Designing a minibinder against an Actinomyces DUF3168 domain-containing protein

Target sequence: MTATPRAVDAKEILLTWLTDQVSVPVVSTRPDNKDAPATFVRLLLTGGTGRHDRALHTTQLTIDSYAPTTAAAVELALAVDAAVHGAVAGLSPVVRVSGTSPSESPDPDTTSARATATYQITTRLLT

Starting binder, 86 residues: SSLLDRIADTLLAIYDVIDNVIPDADSYLTSDVMDGMGDRVEDFLTSGVSADEAVEEFVKFFNENGIPVSPELVRRLKRVFERALQ

This is the structural model for those sequences.
């Protein structure tokens, strides 16, 4: 009797991957403003098409890049973009990545600049 | 390899074709389209139909969903399905 396949926690494996790939803190929860680093990355699980075609699972992640200036936030977001796409080659079980170009997205709860991009992360199922 | 592995490998090859041939490919890959492609790959791998029949079914599906079909897309899909039977 074989085990039923299940989805990978794509947020957790991407968080670990990005922590290794970028030089700034990578977090799930935005720090309180008084504790926040000047520059950091935050991952949110924001949905996904879910399990499809019985063999793959797609998760949507929204990734926020915070920095002191808009130019720095966009630059960080582009570095994150390269790292996320690099997961196809470097991070099993990730097999496909697609996403939007980073866009400027000021956060009204902070004075820091923010750039945001959304990615579809497709993984093989766990058996 | 398992059926699940064969479905996944075939779908990934199809996604590679779509990504390389269709401009703005992600705009067409809705949940319904992705589910429909998966169903059709599974049917292909379990039914014994030919690669040409699988391509015909995919072209019909793409047309129904407004996905552009070119001769290059058809050629590449045929190669994917031929390899999946080996």
């Amino acid at each position: 009797m074989t085990a039923t396949p299940r989805a990978v926690d794509a947020k957790e494996i991407l968080l670990t991957w990005l922590t290794d790939q970028v030089s700034v803190p990578v977090v799930s929860t935005r720090p309180d403003n008084k504790d926040a680093p000047a520059t950091f990355v935050r991952l949110l699980l924001t949905g996904g098409t879910g399990r499809h075609d019985r063999a793959l699972h797609t998760t949507q992640l929204t990734i926020d890049s915070y920095a002191p200036t808009t130019a720095a936030a966009v630059e960080l977001a582009l570095a994150v973009d390269a790292a996320v796409h690099g997961a196809v080659a470097g991070l099993s079980p990730v097999v496909r990545v697609s996403g939007t170009s980073p866009s400027e997205s000021p956060d009204p709860d902070t004075t820091s600049a923010r750039a945001t991009a959304t990615y579809q992360i497709t993984t093989r199922l766990l058996t | 390899s398992s059926l699940l592995d064969r479905i996944a490998d075939t779908l990934l090859a199809i996604y590679d074709v779509i990504d390389n041939v269709i401009p703005d490919a992600d705009s067409y890959l809705t949940s319904d389209v992705m589910d429909g492609m998966g169903d059709r790959v599974e049917d292909f791998l379990t039914s014994g139909v030919s690669a040409d029949e699988a391509v015909e079914e995919f072209v019909k599906f793409f047309n129904e969903n407004g996905i552009p079909v070119s001769p290059e897309l058809v050629r590449r899909l045929k190669r994917v399905f031929e390899r999946a039977l080996q």

The site spans target strand residues, including Leu56, Val95, Arg96 and Arg124, and a loop carrying His52, Asp53, Arg54 and Ala55. The binder's first helix lays hydrophobic side chains against it, while acidic groups from both interface helices and the connecting loop pair with the target's arginines. All structures and binding outcomes here are computed, not measured. Each variant is compared with the baseline, the best design so far.

1. Methionine 34 to tyrosine, in the binder's second helix, is predicted to impair binding. The methionine only grazes target Thr49, Asp53 and Thr58. A rigid ring may be hard to accommodate in these surroundings, but the variant has no reliable placement on the target to check this against.

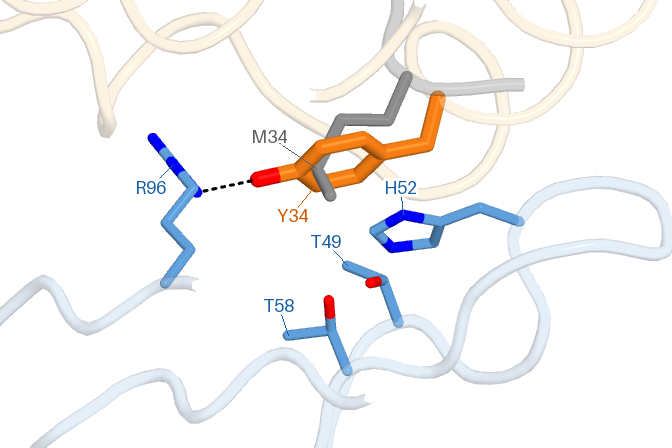
Methionine 34 to tyrosine near target Thr49, His52, Thr58 and Arg96, with the old side chain gray, the new one orange and target residues blue. These views use one predicted model apiece and draw its polar contacts as dashes; a bond that most other predictions lack is treated as absent in the text.

2. Leucine 4 to lysine, alanine 8 to leucine and aspartate 39 to serine together weaken the modelled interaction. Originally Leu4 rests on target Pro5 and Ala55, Ala8 on target Leu56, and Asp39 pairs with target Arg54. Added charge, added bulk or the removed acid could each matter, and the new contacts are uncertain.

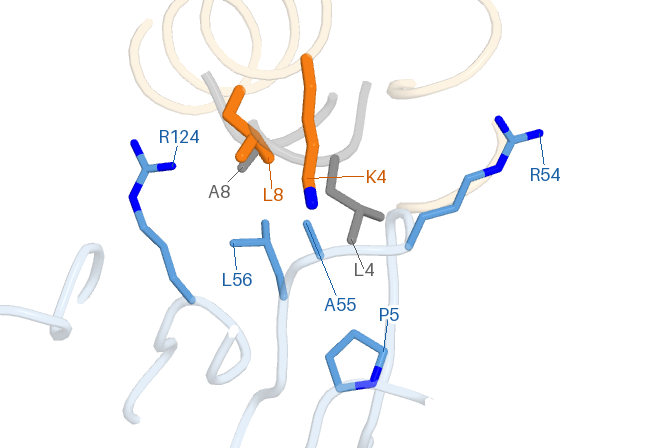
Leucine 4 to lysine and alanine 8 to leucine beside target Pro5, Ala55 and Leu56.

3. Aspartate 26 to asparagine, in the binder's loop, is predicted to be harmless. The amide trades a salt bridge to target Arg96 for a hydrogen bond and still bonds to target Ser98, so the charge appears dispensable. With no gain, the baseline stays.

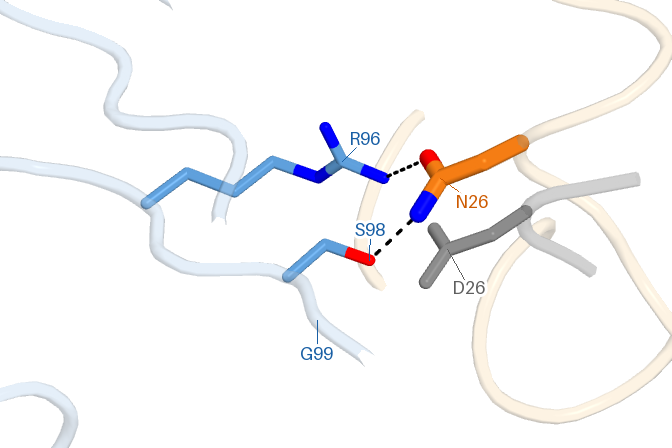
Aspartate 26 to asparagine with target Arg96 and Ser98.

4. Leucine 4 to glutamine, alanine 8 to glycine and aspartate 26 to proline leave predicted binding about level, and are not kept. Gln4 packs against target Arg54 and Ala55 and hydrogen-bonds to the former's backbone, while Gly8 and Pro26 make only glancing contact. Binder Asp39 loses its salt bridge and, with Glu42, nears the like-charged target Asp53. Gains and losses may cancel.

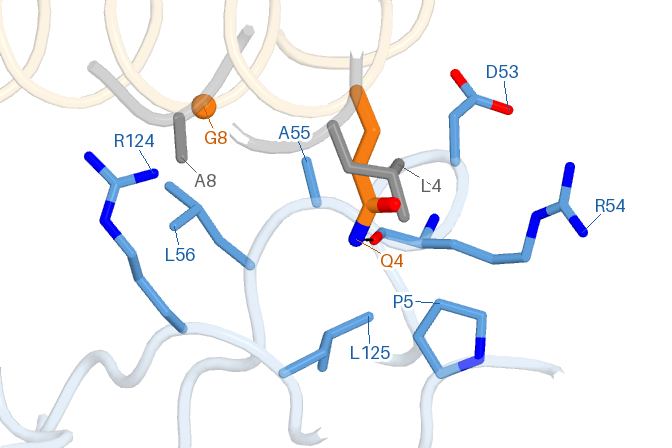
Leucine 4 to glutamine and alanine 8 to glycine near target Arg54, Ala55 and Leu56.

5. With methionine 34 to glutamate, the binder is less likely to bind, by the model. No dependable complex emerges. One possible reason is that an acid replaces a neutral side chain next to the target's acidic Asp53.

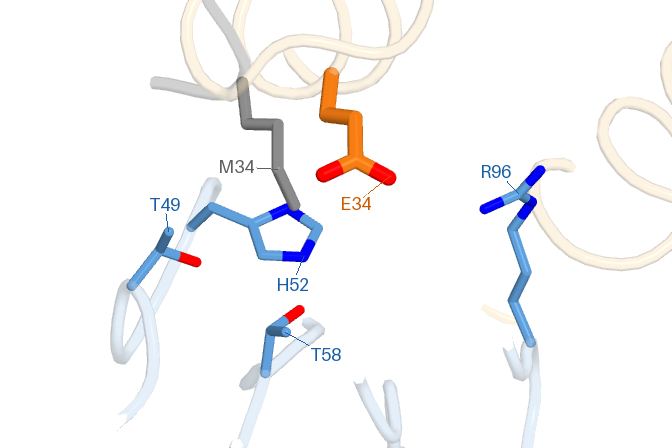
Methionine 34 to glutamate among target Thr49, His52, Thr58 and Arg96.

6. Alanine 8 to asparagine with leucine 29 to glutamine is predicted to be very harmful. Ala8 lies against target Leu56, and loop residue Leu29 brushes target Arg96. Polar amides may suit these spots poorly, and asparagine is a weak helix former, but the variant's docking is too uncertain to tell.

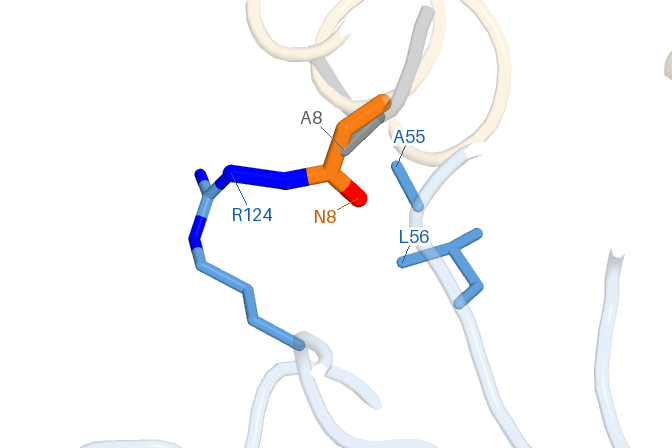
Alanine 8 to asparagine beside target Ala55, Leu56 and Arg124.

7. Isoleucine 7 to lysine, leucine 11 to lysine and glycine 38 to phenylalanine make the modelled interaction much weaker, with no credible arrangement. Ile7 and Leu11 cover target Ala55 and Leu56, so the lysines probably bring charge onto a nonpolar patch. Phe38 also adds bulk where the glycine makes no steady contact.

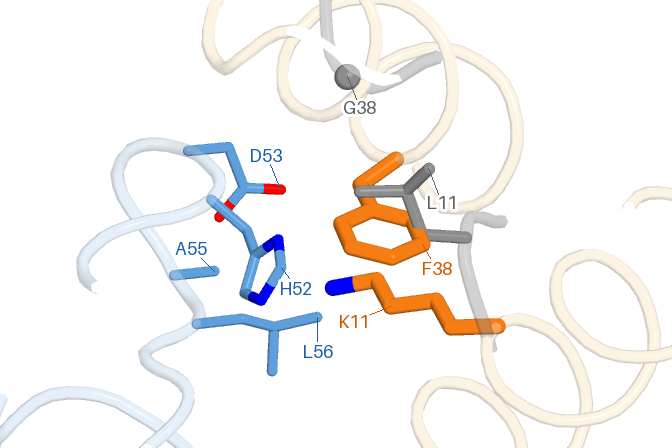
Leucine 11 to lysine and glycine 38 to phenylalanine around target His52, Asp53 and Leu56.

8. Leucine 11 to tyrosine, tyrosine 15 to proline and leucine 29 to phenylalanine are predicted to impair binding severely. The original residues meet target Leu56 and Arg96; their replacements cannot be placed reliably. Proline is a natural suspect because it disrupts helical hydrogen bonding, though the new rings could also crowd the interface.

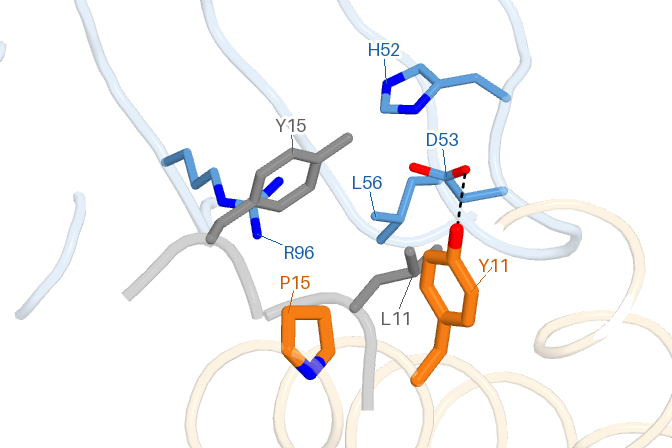
Leucine 11 to tyrosine and tyrosine 15 to proline near target Leu56 and Arg96.

9. Tyrosine 15 to tryptophan makes little predicted difference. The larger ring still lies on target Arg96 and also reaches target Thr122. Elsewhere, binder Asp26 and Asp39 lose their salt bridges and Ser31 leaves target Thr49, perhaps offsetting the extra packing. The starting design remains the baseline.

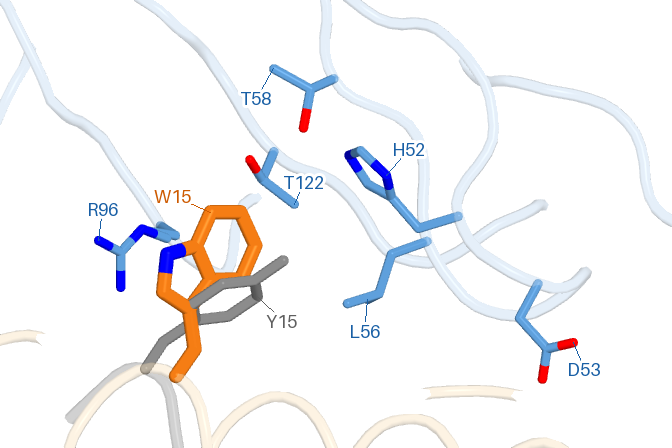
Tyrosine 15 to tryptophan with target Leu56, Arg96 and Thr122.

10. Leucine 4 to threonine, aspartate 9 to asparagine and aspartate 19 to glycine are predicted to be harmful. They shrink the side chain on target Pro5 and Ala55 and remove acids paired with target Arg124 and Arg96. Those losses are a plausible cause, although the model offers no trustworthy complex.

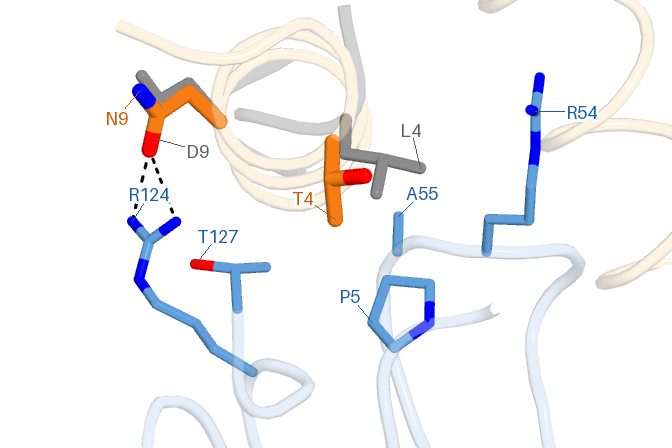
Leucine 4 to threonine and aspartate 9 to asparagine near target Pro5, Ala55 and Arg124.

11. After alanine 8 to arginine and aspartate 35 to proline, the design is far less likely to bind, by the model. A long cation replaces the methyl group on target Leu56, and a proline enters the second helix where Asp35 skims target Arg51 and Asp53. Either could explain why docking becomes unreliable.

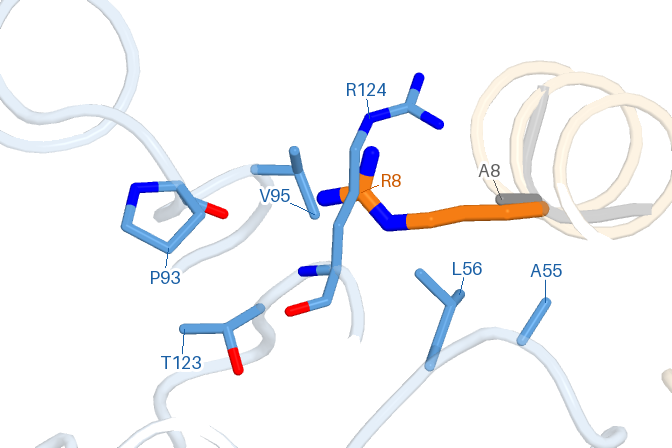
Alanine 8 to arginine, overlaid on the earlier design's pose, near target Leu56, Val95 and Arg124.

12. Leucine 11 to alanine is predicted to improve binding and becomes the baseline. Position 11 moves its packing from target Leu56 to Asp53. Binder Tyr15 leaves target Arg96 to pack against and hydrogen-bond with Asp53, which also bonds to the backbone of binder Gly38. Binder Leu4 and Ile7 lose target Ala55. The smaller side chain seems to let the target's loop settle differently.

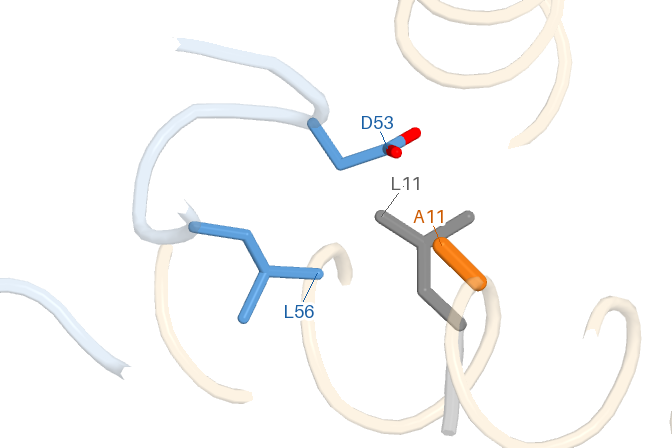
Leucine 11 to alanine with target Asp53 and Leu56.

13. Aspartate 9 to glutamate with leucine 12 to methionine greatly weakens the modelled interaction. Glu9 keeps the salt bridge to target Arg124. Met12 keeps target Val95 but loses Leu56, as does binder Ala8. Poorer coverage of that leucine may contribute, but these modest changes do not fully explain so large a drop.

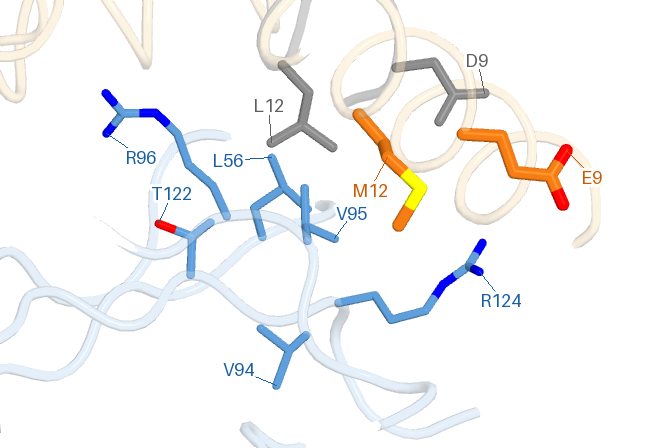
Aspartate 9 to glutamate and leucine 12 to methionine near target Leu56, Val95 and Arg124.

14. Leucine 4 to threonine with alanine 11 to leucine is predicted to impair binding. Position 4 shifts from target Arg54 to Ala55. Leu11 returns to target Leu56, and binder Tyr15 abandons target Asp53 for Arg96. This largely undoes the rearrangement in variant 12, which may account for the loss, though the threonine could share in it.

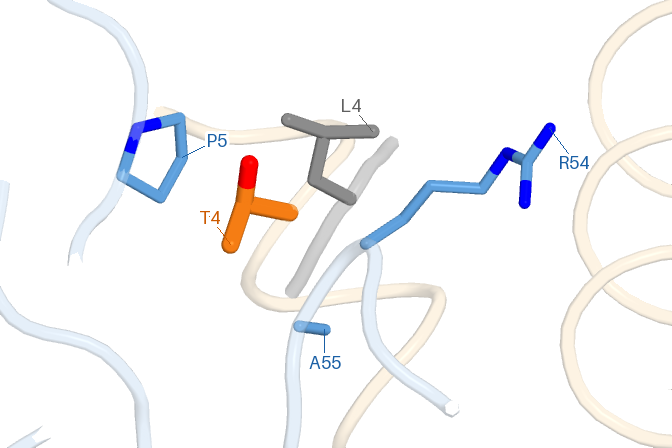
Leucine 4 to threonine beside target Pro5, Arg54 and Ala55.

15. Aspartate 19 to leucine, leucine 29 to arginine and glutamate 42 to arginine are predicted to be very harmful. The salt bridges to target Arg96 and Arg54 lose their acids, and positive charges arrive near those same arginines. Repulsion is a reasonable inference, but the binder's position is unresolved.

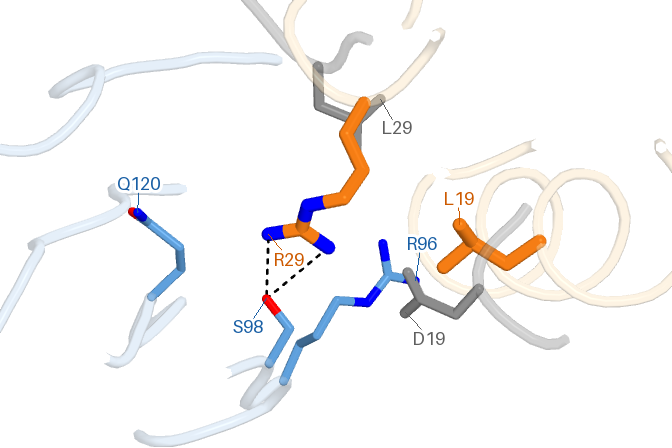
Aspartate 19 to leucine and leucine 29 to arginine near target Arg96 and Ser98.

16. Leucine 12 to tyrosine with tyrosine 15 to phenylalanine strengthens the modelled interaction, and both carry forward. The binder shifts on the target. Tyr12 gives up target Leu56, keeps Val95 and reaches Val88, packing against it and hydrogen-bonding to its backbone. Phe15, lacking a hydroxyl, leaves target His52 and Asp53 for Leu56, Val95 and Arg96. The rings appear to cover the nonpolar surface well together, though neither is tested alone.

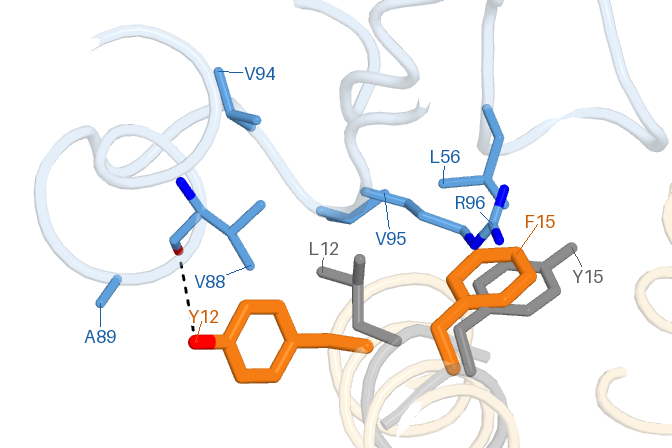
Leucine 12 to tyrosine and tyrosine 15 to phenylalanine, with the earlier binder overlaid on the variant's pose, near target Leu56, Val88, Val95 and Arg96.

17. Leucine 4 to isoleucine, alanine 11 to methionine and methionine 34 to tyrosine are predicted to be helpful, giving a new baseline. Ile4 retains target Pro5, Ala55 and Thr127 but drops Arg54. Met11 packs against target Leu56, which the alanine hardly reaches after the shift. Tyr34 keeps target His52, adds Thr122 and hydrogen-bonds to Arg96. The same tyrosine is harmful alone in variant 1, so its effect may depend on the surroundings, or its companions may supply the gain.

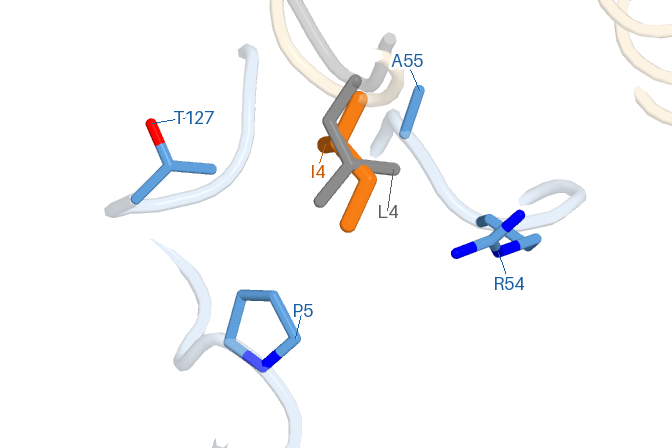
Leucine 4 to isoleucine with target Pro5, Arg54, Ala55 and Thr127.

18. Aspartate 9 to glutamate, phenylalanine 15 to tyrosine and glutamate 42 to methionine make binding far less likely, by the model. They lengthen the acid paired with target Arg124, add a hydroxyl to the ring on target Leu56 and Val95, and remove the salt bridge to target Arg54. Without a reliable complex, the cause remains open.

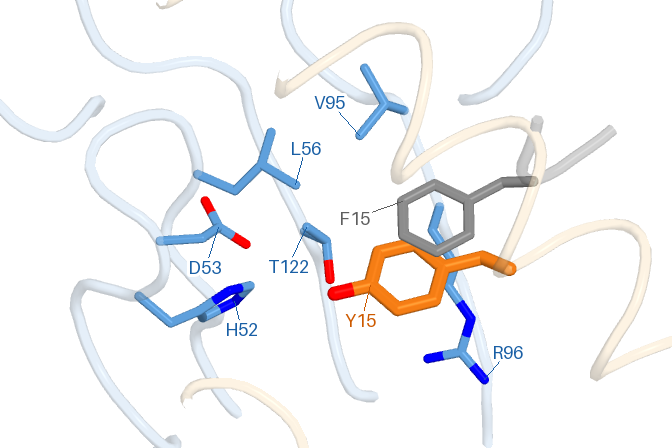
Phenylalanine 15 to tyrosine among target Leu56, Val95, Arg96 and Thr122.

The best design is variant 17, which has a confidently modelled interface and is predicted to bind far better than the start. It differs by Ile4, Met11, Tyr12, Phe15 and Tyr34.

Final sequence: SSLIDRIADTMYAIFDVIDNVIPDADSYLTSDVYDGMGDRVEDFLTSGVSADEAVEEFVKFFNENGIPVSPELVRRLKRVFERALQ

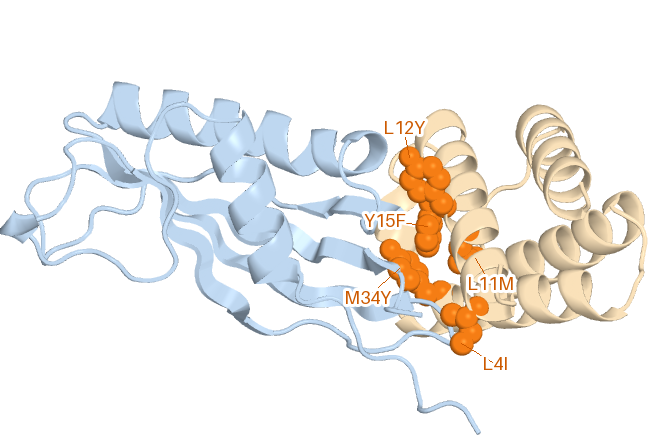
The whole final complex, with the target pale blue, the binder pale orange and side chains that differ from the start as orange spheres.

For this target, the predictions favor an intact first helix with a hydrophobic face. Binder positions 4 and 7 carry aliphatic side chains at target Ala55, and position 8 stays small. Tyr12 reaches target Val88, and Phe15 spans target Leu56, Val95 and Arg96. The best size at position 11 seems to depend on how the binder sits: alanine beats leucine initially, while methionine fits the final arrangement. Tyr34, against target His52 and Arg96, is supported only in that final combination.

Around this core, the predictions favor retaining binder Asp5 and Asp9 for target Arg124, Asp19 for target Arg96, and Glu42 for target Arg54. None is tested alone, and the charge on binder Asp26 appears optional in the starting design. An acid at position 34 is disfavored by itself. Evidence from combined mutations also argues against prolines in the helices, larger residues at position 8, glutamate at position 9, lysines on the hydrophobic face and positive charges facing the target's arginines.